The target is an AraC family transcriptional regulator from Bacillota.

Target sequence: MLRCFKNITGQSPFEYLKNYRLRNTAYMIKNTSDSINAICGLCGFDDHSYFSKAFKEAYGCSPRDFRK

Starting binder sequence: SSEEEELKEVIRILRDIVKEPKKIFKHTPSKVIRQDIKEQIKELKFIIEELLEEGGKGNPELKKILKEVKKLLKEVKKDGGKDEKSENN

Predicted structure:
């Protein structure tokens, strides 16, 4: 099952979930005025430090800079 | 048992993905966010269909998730506008 998932998506299930959540946060950052902390929790991230690191890896800048 | 544990992890992750749009929609009914989530859920539908064909054929949990995904797509389409004809089944 995991190998099939990775063959289809190019990602492990965990990576897929992470990227799904990050894309949701990116859209909320651009389309709402909610705080970064609120968006983080709403989209399923429990740890803000982990979220910030993962977001920067995916989008090339911090969530705060992305909003600008 | 190892294969079974991997399947449970996939199922758990897919269920999380399907549940999260409702929380987001309750918080903000943004049309842009709704449209983006619709696109992501369409991609997920195809992934689940491929999983059922390739390695999960007959898996009742994947079939249940597929049914939930189809229902979610119907709800998102309905909220975003319904200039579609009455055929929605």
């Amino acid at each position: 099952m995991l190998r099939c998932f990775k063959n289809i998506t190019g990602q492990s299930p965990f990576e897929y979930l992470k990227n799904y959540r990050l894309r949701n946060t990116a859209y909320m950052i651009k389309n709402t005025s909610d705080s970064i902390n609120a968006i983080c929790g709403l989209c399923g991230f429990d740890d803000h430090s982990y979220f910030s690191k993962a977001f920067k890896e995916a989008y090339g800048c911090s969530p705060r800079d992305f909003r600008k | 048992s190892s294969e079974e544990e991997e399947l449970k992890e996939v199922i758990r992750i897919l269920r999380d993905i399907v549940k999260e749009p409702k929380k987001i929609f309750k918080h903000t009914p943004s049309k842009v966010i709704r449209q983006d989530i619709k696109e992501q859920i369409k991609e997920l539908k195809f992934i689940i269909e491929e999983l059922l064909e390739e390695g999960g054929k007959g898996n009742p949990e994947l079939k249940k998730i597929l049914k939930e995904v189809k229902k979610l797509l119907k709800e998102v389409k309905k909220d975003g506008g319904k200039d579609e004809k009455s055929e929605n089944n």

Nothing here is measured: all structures and binding outcomes are computational predictions.

## Design 1

Problem: The starting binder is our incumbent, the best design so far. Its I17, on helix 1, lies against target Y16, L17 and Y20, and its V32, on helix 2, against target Y27 and N31. Judge I17Y/V32L: does predicted binding drop?

Solution: Yes, it drops. The pose shifts, the tyrosine trades isoleucine's packing for a hydrogen bond to target R21, and the leucine keeps only target Y27. The ring may be too bulky for this hydrophobic patch, though neither edit is tested alone.

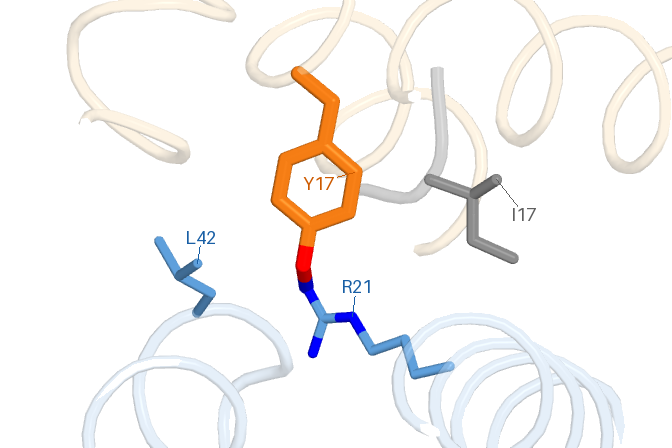
I17Y near target R21 and L42, with the old binder laid onto the new pose, the old side chain gray, the new orange and target residues blue. Here and below, any dashes link polar atoms that lie close in one sampled model; the text counts only contacts that most of the models share.

## Design 2

Problem: Binder I24 touches target N24, M28 and L42, while binder S30 grazes target N31. Binder Q40 meets target Y20, R23 and N24, and binder E50 meets target I8. True or false: I24Y/S30P/Q40H/E50S is predicted to outperform the incumbent.

Solution: False, it is predicted to underperform badly. No reliable bound arrangement emerges, so contacts cannot tell us which edit is responsible.

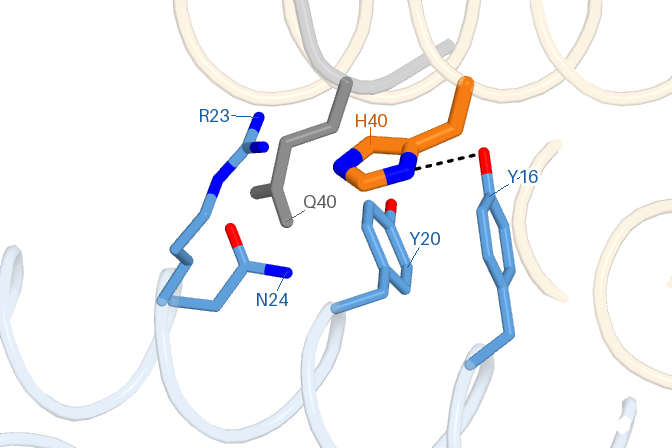
Q40H with target Y16, Y20, R23 and N24.

## Design 3

Problem: Binder I13, on helix 1, rests on target P13 and L17. Binder L51, on helix 2, touches target M1, C4, F5 and I8. Is I13V/L51I predicted to be the better binder?

Solution: Yes, predicted better, and both edits carry forward. The valine keeps the same partners, while the isoleucine retains only target M1 and F5. These hydrophobic shapes may fit more comfortably, but the contacts do not explain the gain.

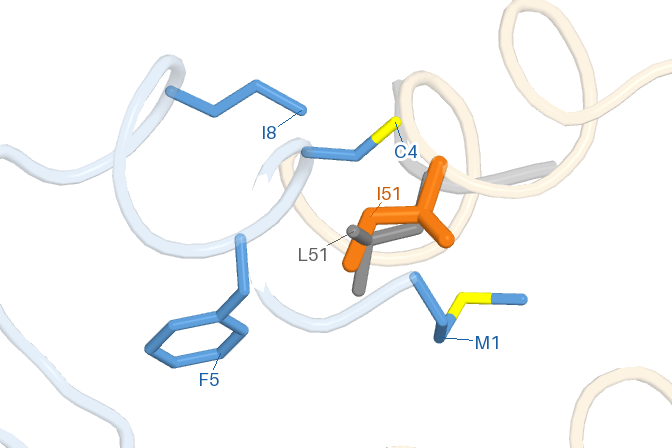
L51I with target M1, C4, F5 and I8.

## Design 4

Problem: Binder V32 touches target Y27 and N31. Binder Q40 lies against target Y20 and R23 and hydrogen-bonds to target N24. Would you expect V32A/Q40E to improve on the incumbent?

Solution: No, the prediction is a large step backward. The alanine scarcely reaches target N31. The glutamate bonds to target R23 and Y27 instead of N24, and binder D36 loses its salt bridge to that arginine. Lost packing and competition between the acids could both contribute.

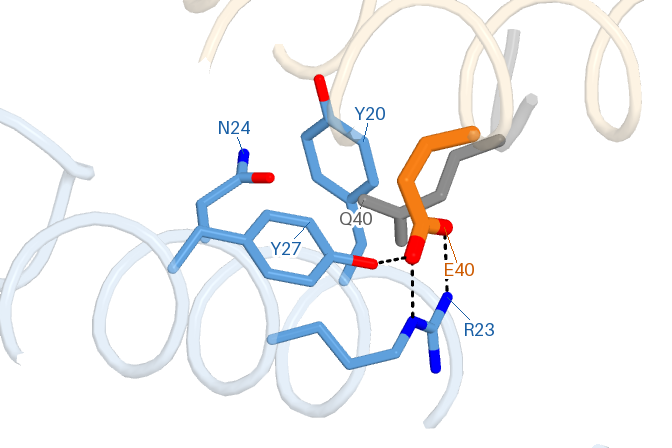
Q40E with target Y20, R23, N24 and Y27.

## Design 5

Problem: On helix 2, binder D36 forms a salt bridge with target R23 and touches target Y27, while binder L44 meets target Y16. Judge D36N/L44Y: does predicted binding drop?

Solution: Yes, sharply. Neutral asparagine keeps target Y27 but forfeits the salt bridge. The tyrosine reaches target Y16 and Y20, while binder I47 and I51 lose target F5, suggesting that the larger ring displaces the helix.

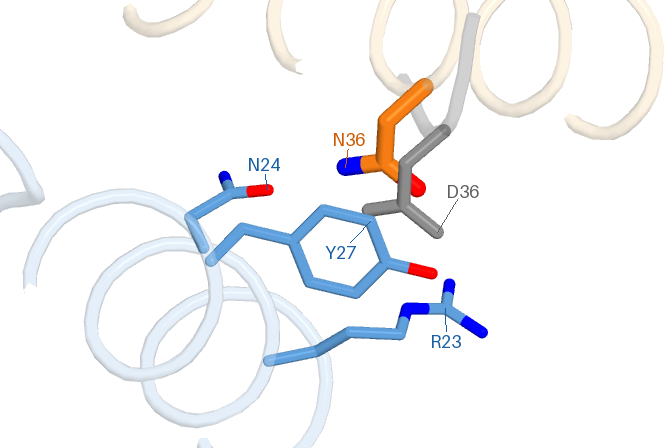
D36N with target R23, N24 and Y27.

## Design 6

Problem: On helix 1, binder V10 sits among target L2, F5 and P13, and binder E20 pairs with target R21. True or false: V10Y/E20F is predicted to outperform the incumbent.

Solution: False, it is predicted to fall far behind. The tyrosine keeps valine's partners and adds a hydrogen bond to the backbone of target L2. The phenylalanine lies against target Y20 and C43, which may be a poor exchange for the salt bridge.

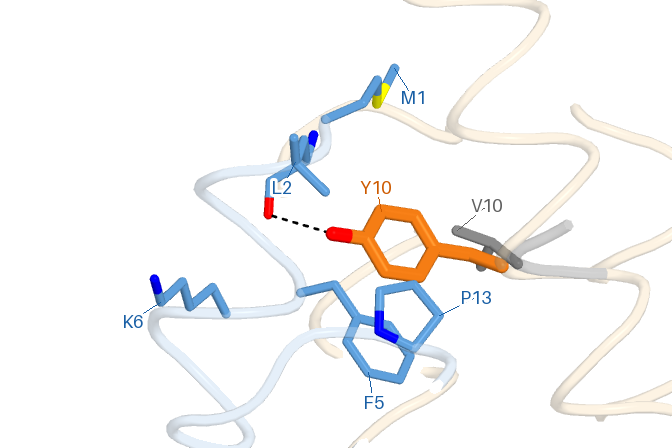
V10Y with target L2, F5 and P13.

## Design 7

Problem: Also on helix 1, binder L14 only brushes target F5, and binder P21 hardly reaches target Y20. Is L14F/P21T predicted to be the better binder?

Solution: Yes, predicted better, and both edits join the incumbent. The phenylalanine settles against target F5, and the threonine hydrogen-bonds to target Y20. Each turns a marginal contact into a definite one, so either could account for the gain.

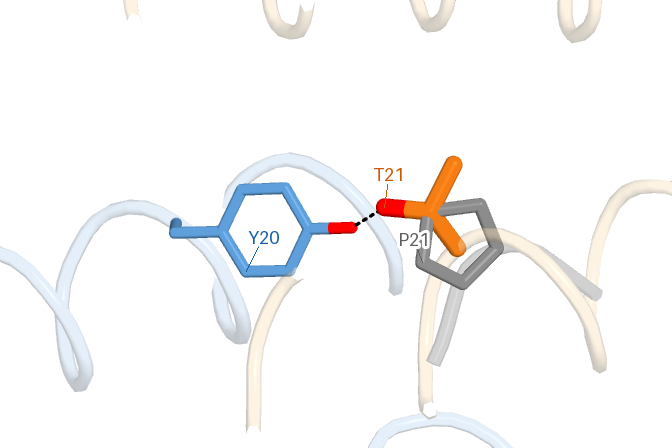
P21T with target Y20.

## Design 8

Problem: Binder I17 covers target Y16, L17 and Y20, and binder E20 pairs with target R21. Binder K23 and S30 graze target L42 and N31, respectively. Would you expect I17V/E20N/K23Y/S30T to be an improvement?

Solution: No, it is a large predicted setback. The tyrosine gains target L42, but the valine loses target L17, the asparagine cannot form the salt bridge, and the threonine finds no lasting partner. A loosened middle of helix 1 is a plausible cause.

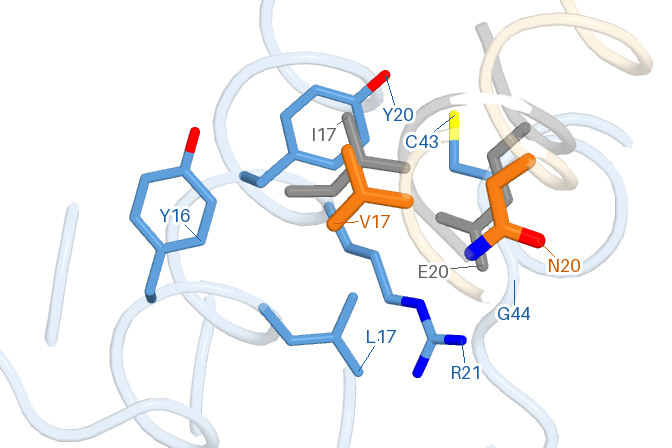
I17V and E20N with target Y16, L17, Y20 and R21.

## Design 9

Problem: Near the start of helix 1, binder E3 skims target M1, and binder E6 leans on target L2. Judge E3Q/E6M: does predicted binding drop?

Solution: No, it holds about steady, and the incumbent stays. Each new side chain makes the same contact as the old, suggesting that negative charge matters little at this edge.

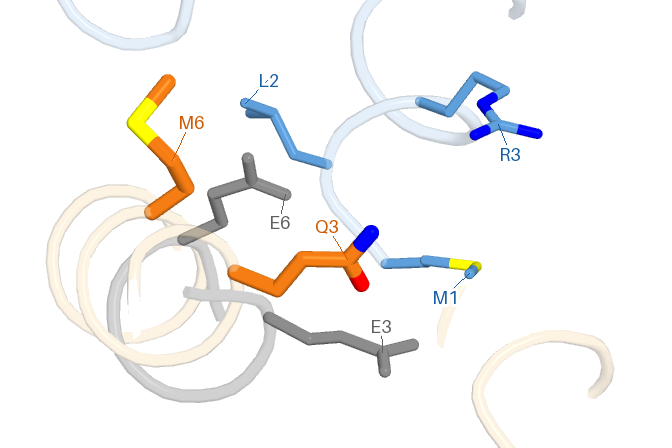
E6M and E3Q with target M1, L2 and R3.

## Design 10

Problem: Binder E6 touches target L2. Binder D36 makes a salt bridge to target R23 and a hydrogen bond to target Y27. True or false: E6L/D36L is predicted to outperform the incumbent.

Solution: False, the prediction is roughly a tie, so neither edit is kept. Binder L6 still touches target L2, and binder L36 lies against target R23 and Y27. Nonpolar contact with the arginine's stem and the tyrosine's ring may offset the lost polar bonds.

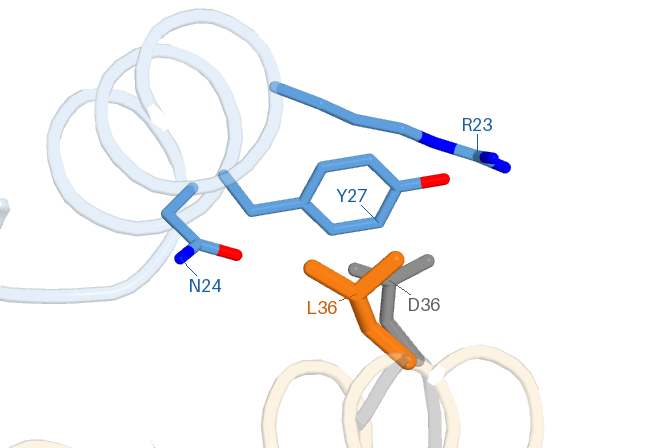
D36L with target R23, N24 and Y27.

## Design 11

Problem: Binder K22 has no stable target partner, binder K23 and L44 graze target L42 and Y16, respectively, and binder D36 bonds to target R23 and Y27. Is K22R/K23R/D36L/L44D predicted to be the better binder?

Solution: Yes, predicted better, and all four edits carry forward. Binder R23 hydrogen-bonds to the backbone of target G41 and L42, and binder D44 to target Y16 and Y20. Binder L36 rests on target R23 and Y27, while binder R22 stays free. Arginine suits backbone carbonyls and aspartate suits tyrosine hydroxyls, so the new bonds plausibly help, though no edit is isolated.

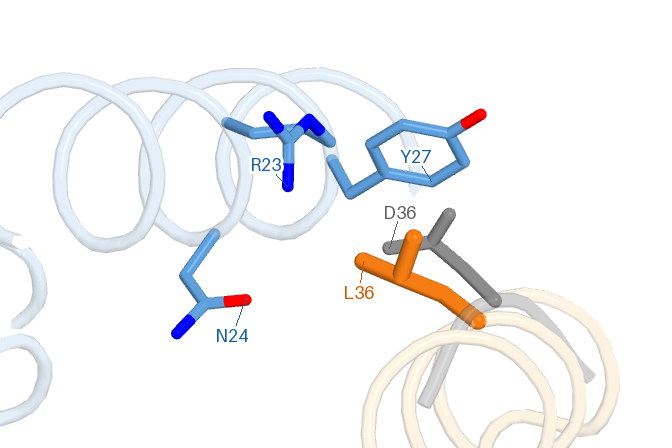
D36L with target R23, N24 and Y27.

## Design 12

Problem: Binder V10 touches target F5 and P13, while binder Q35, on helix 2, makes no lasting target contact. Would you expect V10I/Q35E to improve on the incumbent?

Solution: No, predicted binding is roughly equal, and the incumbent stays. The isoleucine keeps the same partners and the glutamate gains none, so the extra methyl group and charge seem to add little.

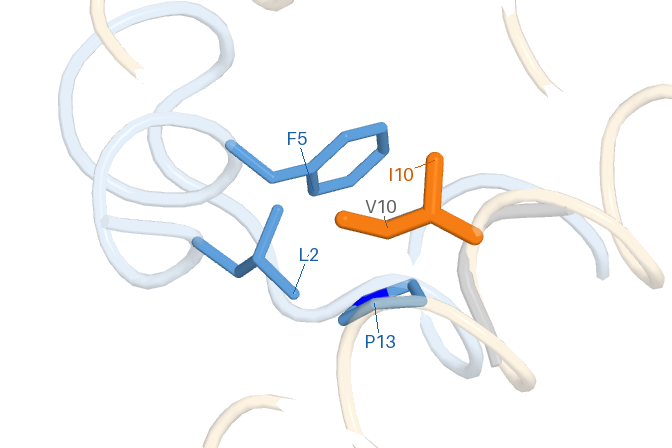
V10I with target L2, F5 and P13.

## Design 13

Problem: Binder L36 rests on target R23 and Y27. Farther along helix 2, binder I47 nestles among target F5, I8, T9 and Y16. Judge L36F/I47T: does predicted binding drop?

Solution: Yes, it drops. The phenylalanine adds target N24, but the threonine loses target F5 and only skims the others. A smaller, polar side chain probably leaves this largely hydrophobic patch poorly filled, although the ring may have its own cost.

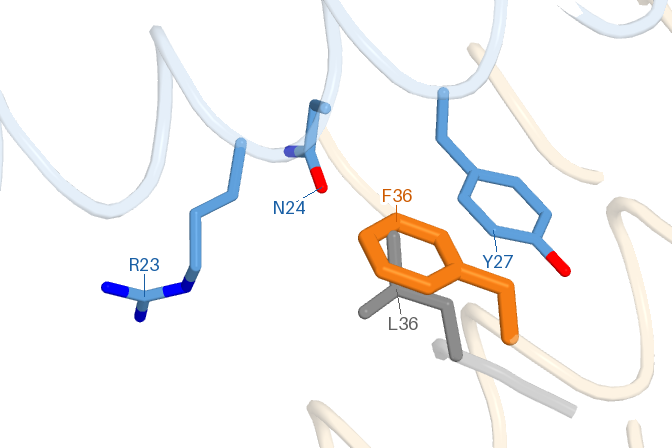
L36F with target R23, N24 and Y27.

## Design 14

Problem: Binder E6 now only brushes target L2, R3 and F5. Binder Q40 touches target Y20 and hydrogen-bonds to target R23 and N24. True or false: E6N/Q40E is predicted to outperform the incumbent.

Solution: False, it is predicted to underperform. The asparagine touches target L2, and the glutamate again bonds to target R23 and Y27 while losing N24. With binder D36 gone, competition with that acid cannot be the explanation. Glutamine's amide, which can donate as well as accept hydrogen bonds, may suit the site better.

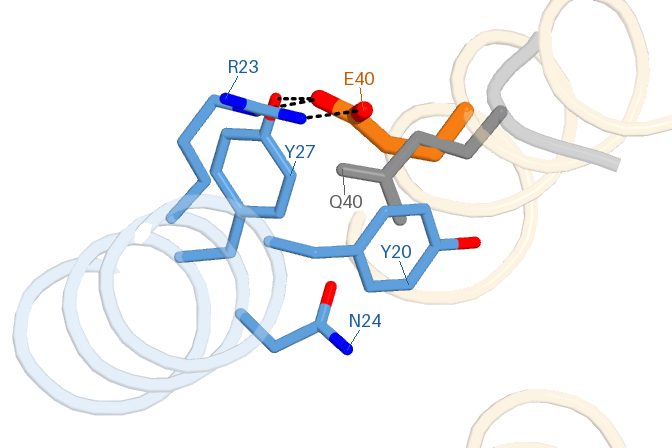
Q40E with target Y20, R23, N24 and Y27.

## Design 15

Problem: Binder E3 bonds to the target backbone at M1, as binder R23 does at G41 and L42. Binder I17 covers target Y16, L17 and Y20, and binder I33 covers target Y27, M28 and N31. Is E3I/I17Y/R23V/I33V predicted to be the better binder?

Solution: No, predicted far worse. Binder V33 keeps its partners and binder I3 finds target L2, but binder Y17 retains only target Y20, and binder V23 loses the backbone bonds. Those two losses are the likeliest causes.

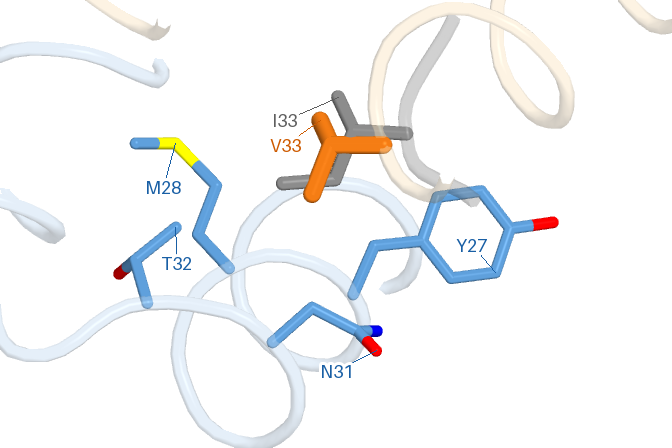
I33V with target Y27, M28, N31 and T32.

## Design 16

Problem: Binder E3 and R23 hold the target backbone as before, binder F14 lies against target F5 and Y16, and binder T28, in the loop, grazes target T32. Would you expect E3L/F14A/R23N/T28Q to be an improvement?

Solution: No, the prediction is a long step backward. Binder L3 touches target L2, but binder A14 and Q28 have no steady partners, and binder N23 scarcely reaches target L42. Losing both the aromatic packing and arginine's reach probably explains much of the decline.

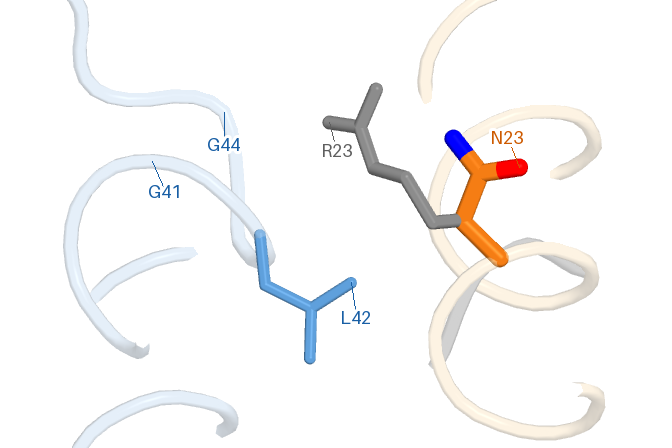
Binder R23N with target G41, L42 and G44.

## Design 17

Problem: Binder E3 hydrogen-bonds to the backbone of target M1, and binder I41, on helix 2, skims target Y20. Judge E3Q/I41V: does predicted binding drop?

Solution: No, it holds about steady, and the incumbent stays. The glutamine lets go of the target, while the valine still skims target Y20. The bond at the target's tip appears dispensable.

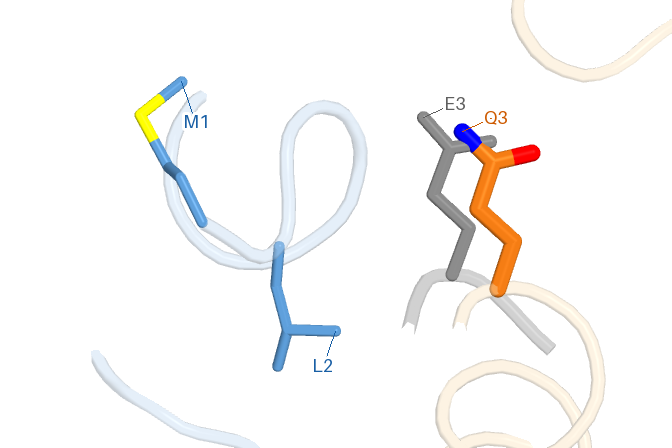
E3Q with target M1 and L2.

## Design 18

Problem: Binder E20 pairs with target R21 and touches target G44, while binder L36 rests on target R23 and Y27. True or false: E20M/L36W is predicted to outperform the incumbent.

Solution: False, it is predicted to underperform. The methionine touches target Y20, R21 and C43, and the tryptophan adds a hydrogen bond to target N24. However, the salt bridge disappears and binder R23 loses its bond to target G41, which may outweigh the added contacts.

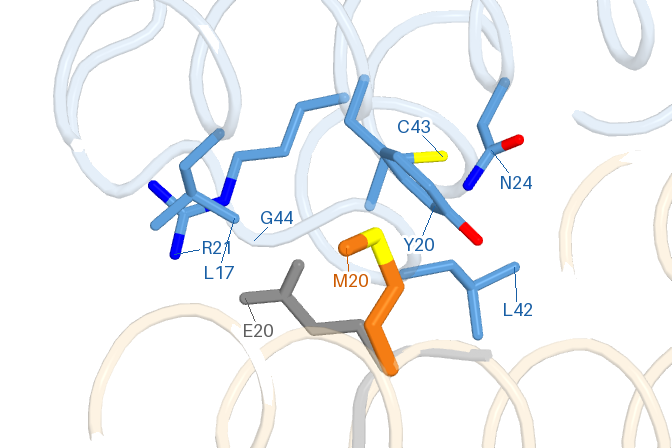
E20M with target Y20, R21, C43 and G44.

## Design 19

Problem: Binder T28 grazes target T32 from the loop, and binder E50 leans on target I8 from helix 2. Is T28F/E50N predicted to be the better binder?

Solution: No, predicted worse. The asparagine keeps target I8, and the phenylalanine spreads over target M28, T32, D34 and L42. Meanwhile, binder H27 loses packing against target D34, and binder I33 against target M28 and N31, so the ring may be crowding out its neighbors.

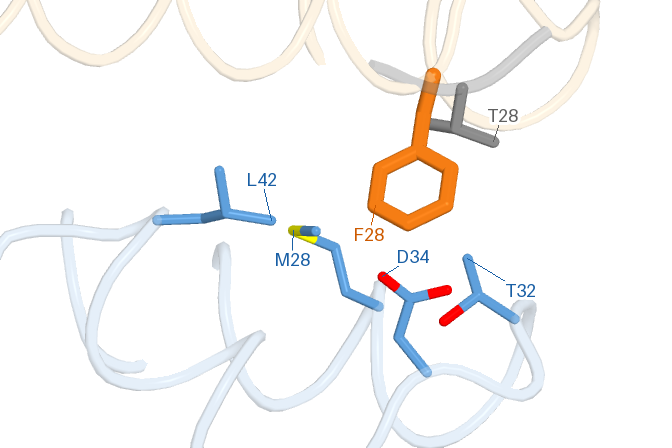
T28F with target M28, T32, D34 and L42.

## What the target wants

Design 11 is the overall best, predicted to bind far better than the start. It carries I13V/L14F/P21T/K22R/K23R/D36L/L44D/L51I.

Final binder sequence: SSEEEELKEVIRVFRDIVKETRRIFKHTPSKVIRQLIKEQIKEDKFIIEEILEEGGKGNPELKKILKEVKKLLKEVKKDGGKDEKSENN

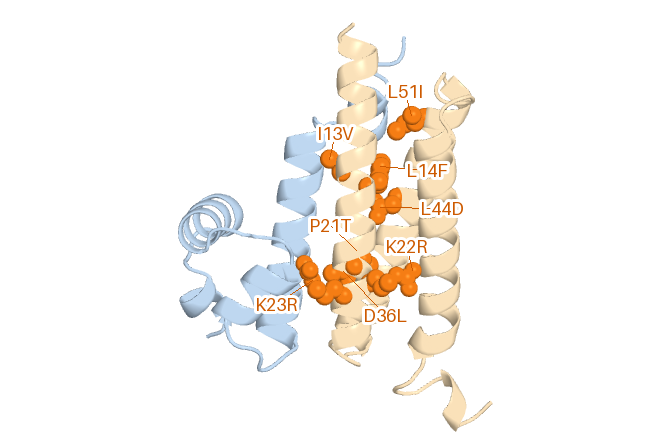
The whole final complex, with the target pale blue, the binder pale orange and side chains that differ from the start as orange spheres.

Because the edits come in groups, preferences at single positions are inferences. The predictions favor a closely fitted hydrophobic face, with binder V10, V13, F14, I17 and I47 covering target F5, I8, P13, Y16, L17 and Y20. An aromatic ring appears to suit binder position 14, and isoleucine positions 17 and 47. Binder I24, V32, I33 and L36 form a second, aliphatic patch around target Y27 and M28.

Around these patches, the predictions favor well-placed polar groups. Binder D16 and E20 supply acids for target R21, binder R23 reaches the backbone of target G41 and L42, and binder H27 bonds to target D34. On helix 2, the neutral amide of binder Q40 serves target R23 and N24, and the short acid of binder D44 serves target Y16 and Y20. Binder positions 3, 6, 35 and 41 seem more forgiving.

The predictions disfavor designs that remove the binder's acid at 20, replace its isoleucine at 17 or glutamine at 40, shrink its side chains at 14, 23 or 47, or add rings at 28, 36 or 44. They favor adding contacts where the binder only brushes the target, provided the central packing and key polar bonds survive.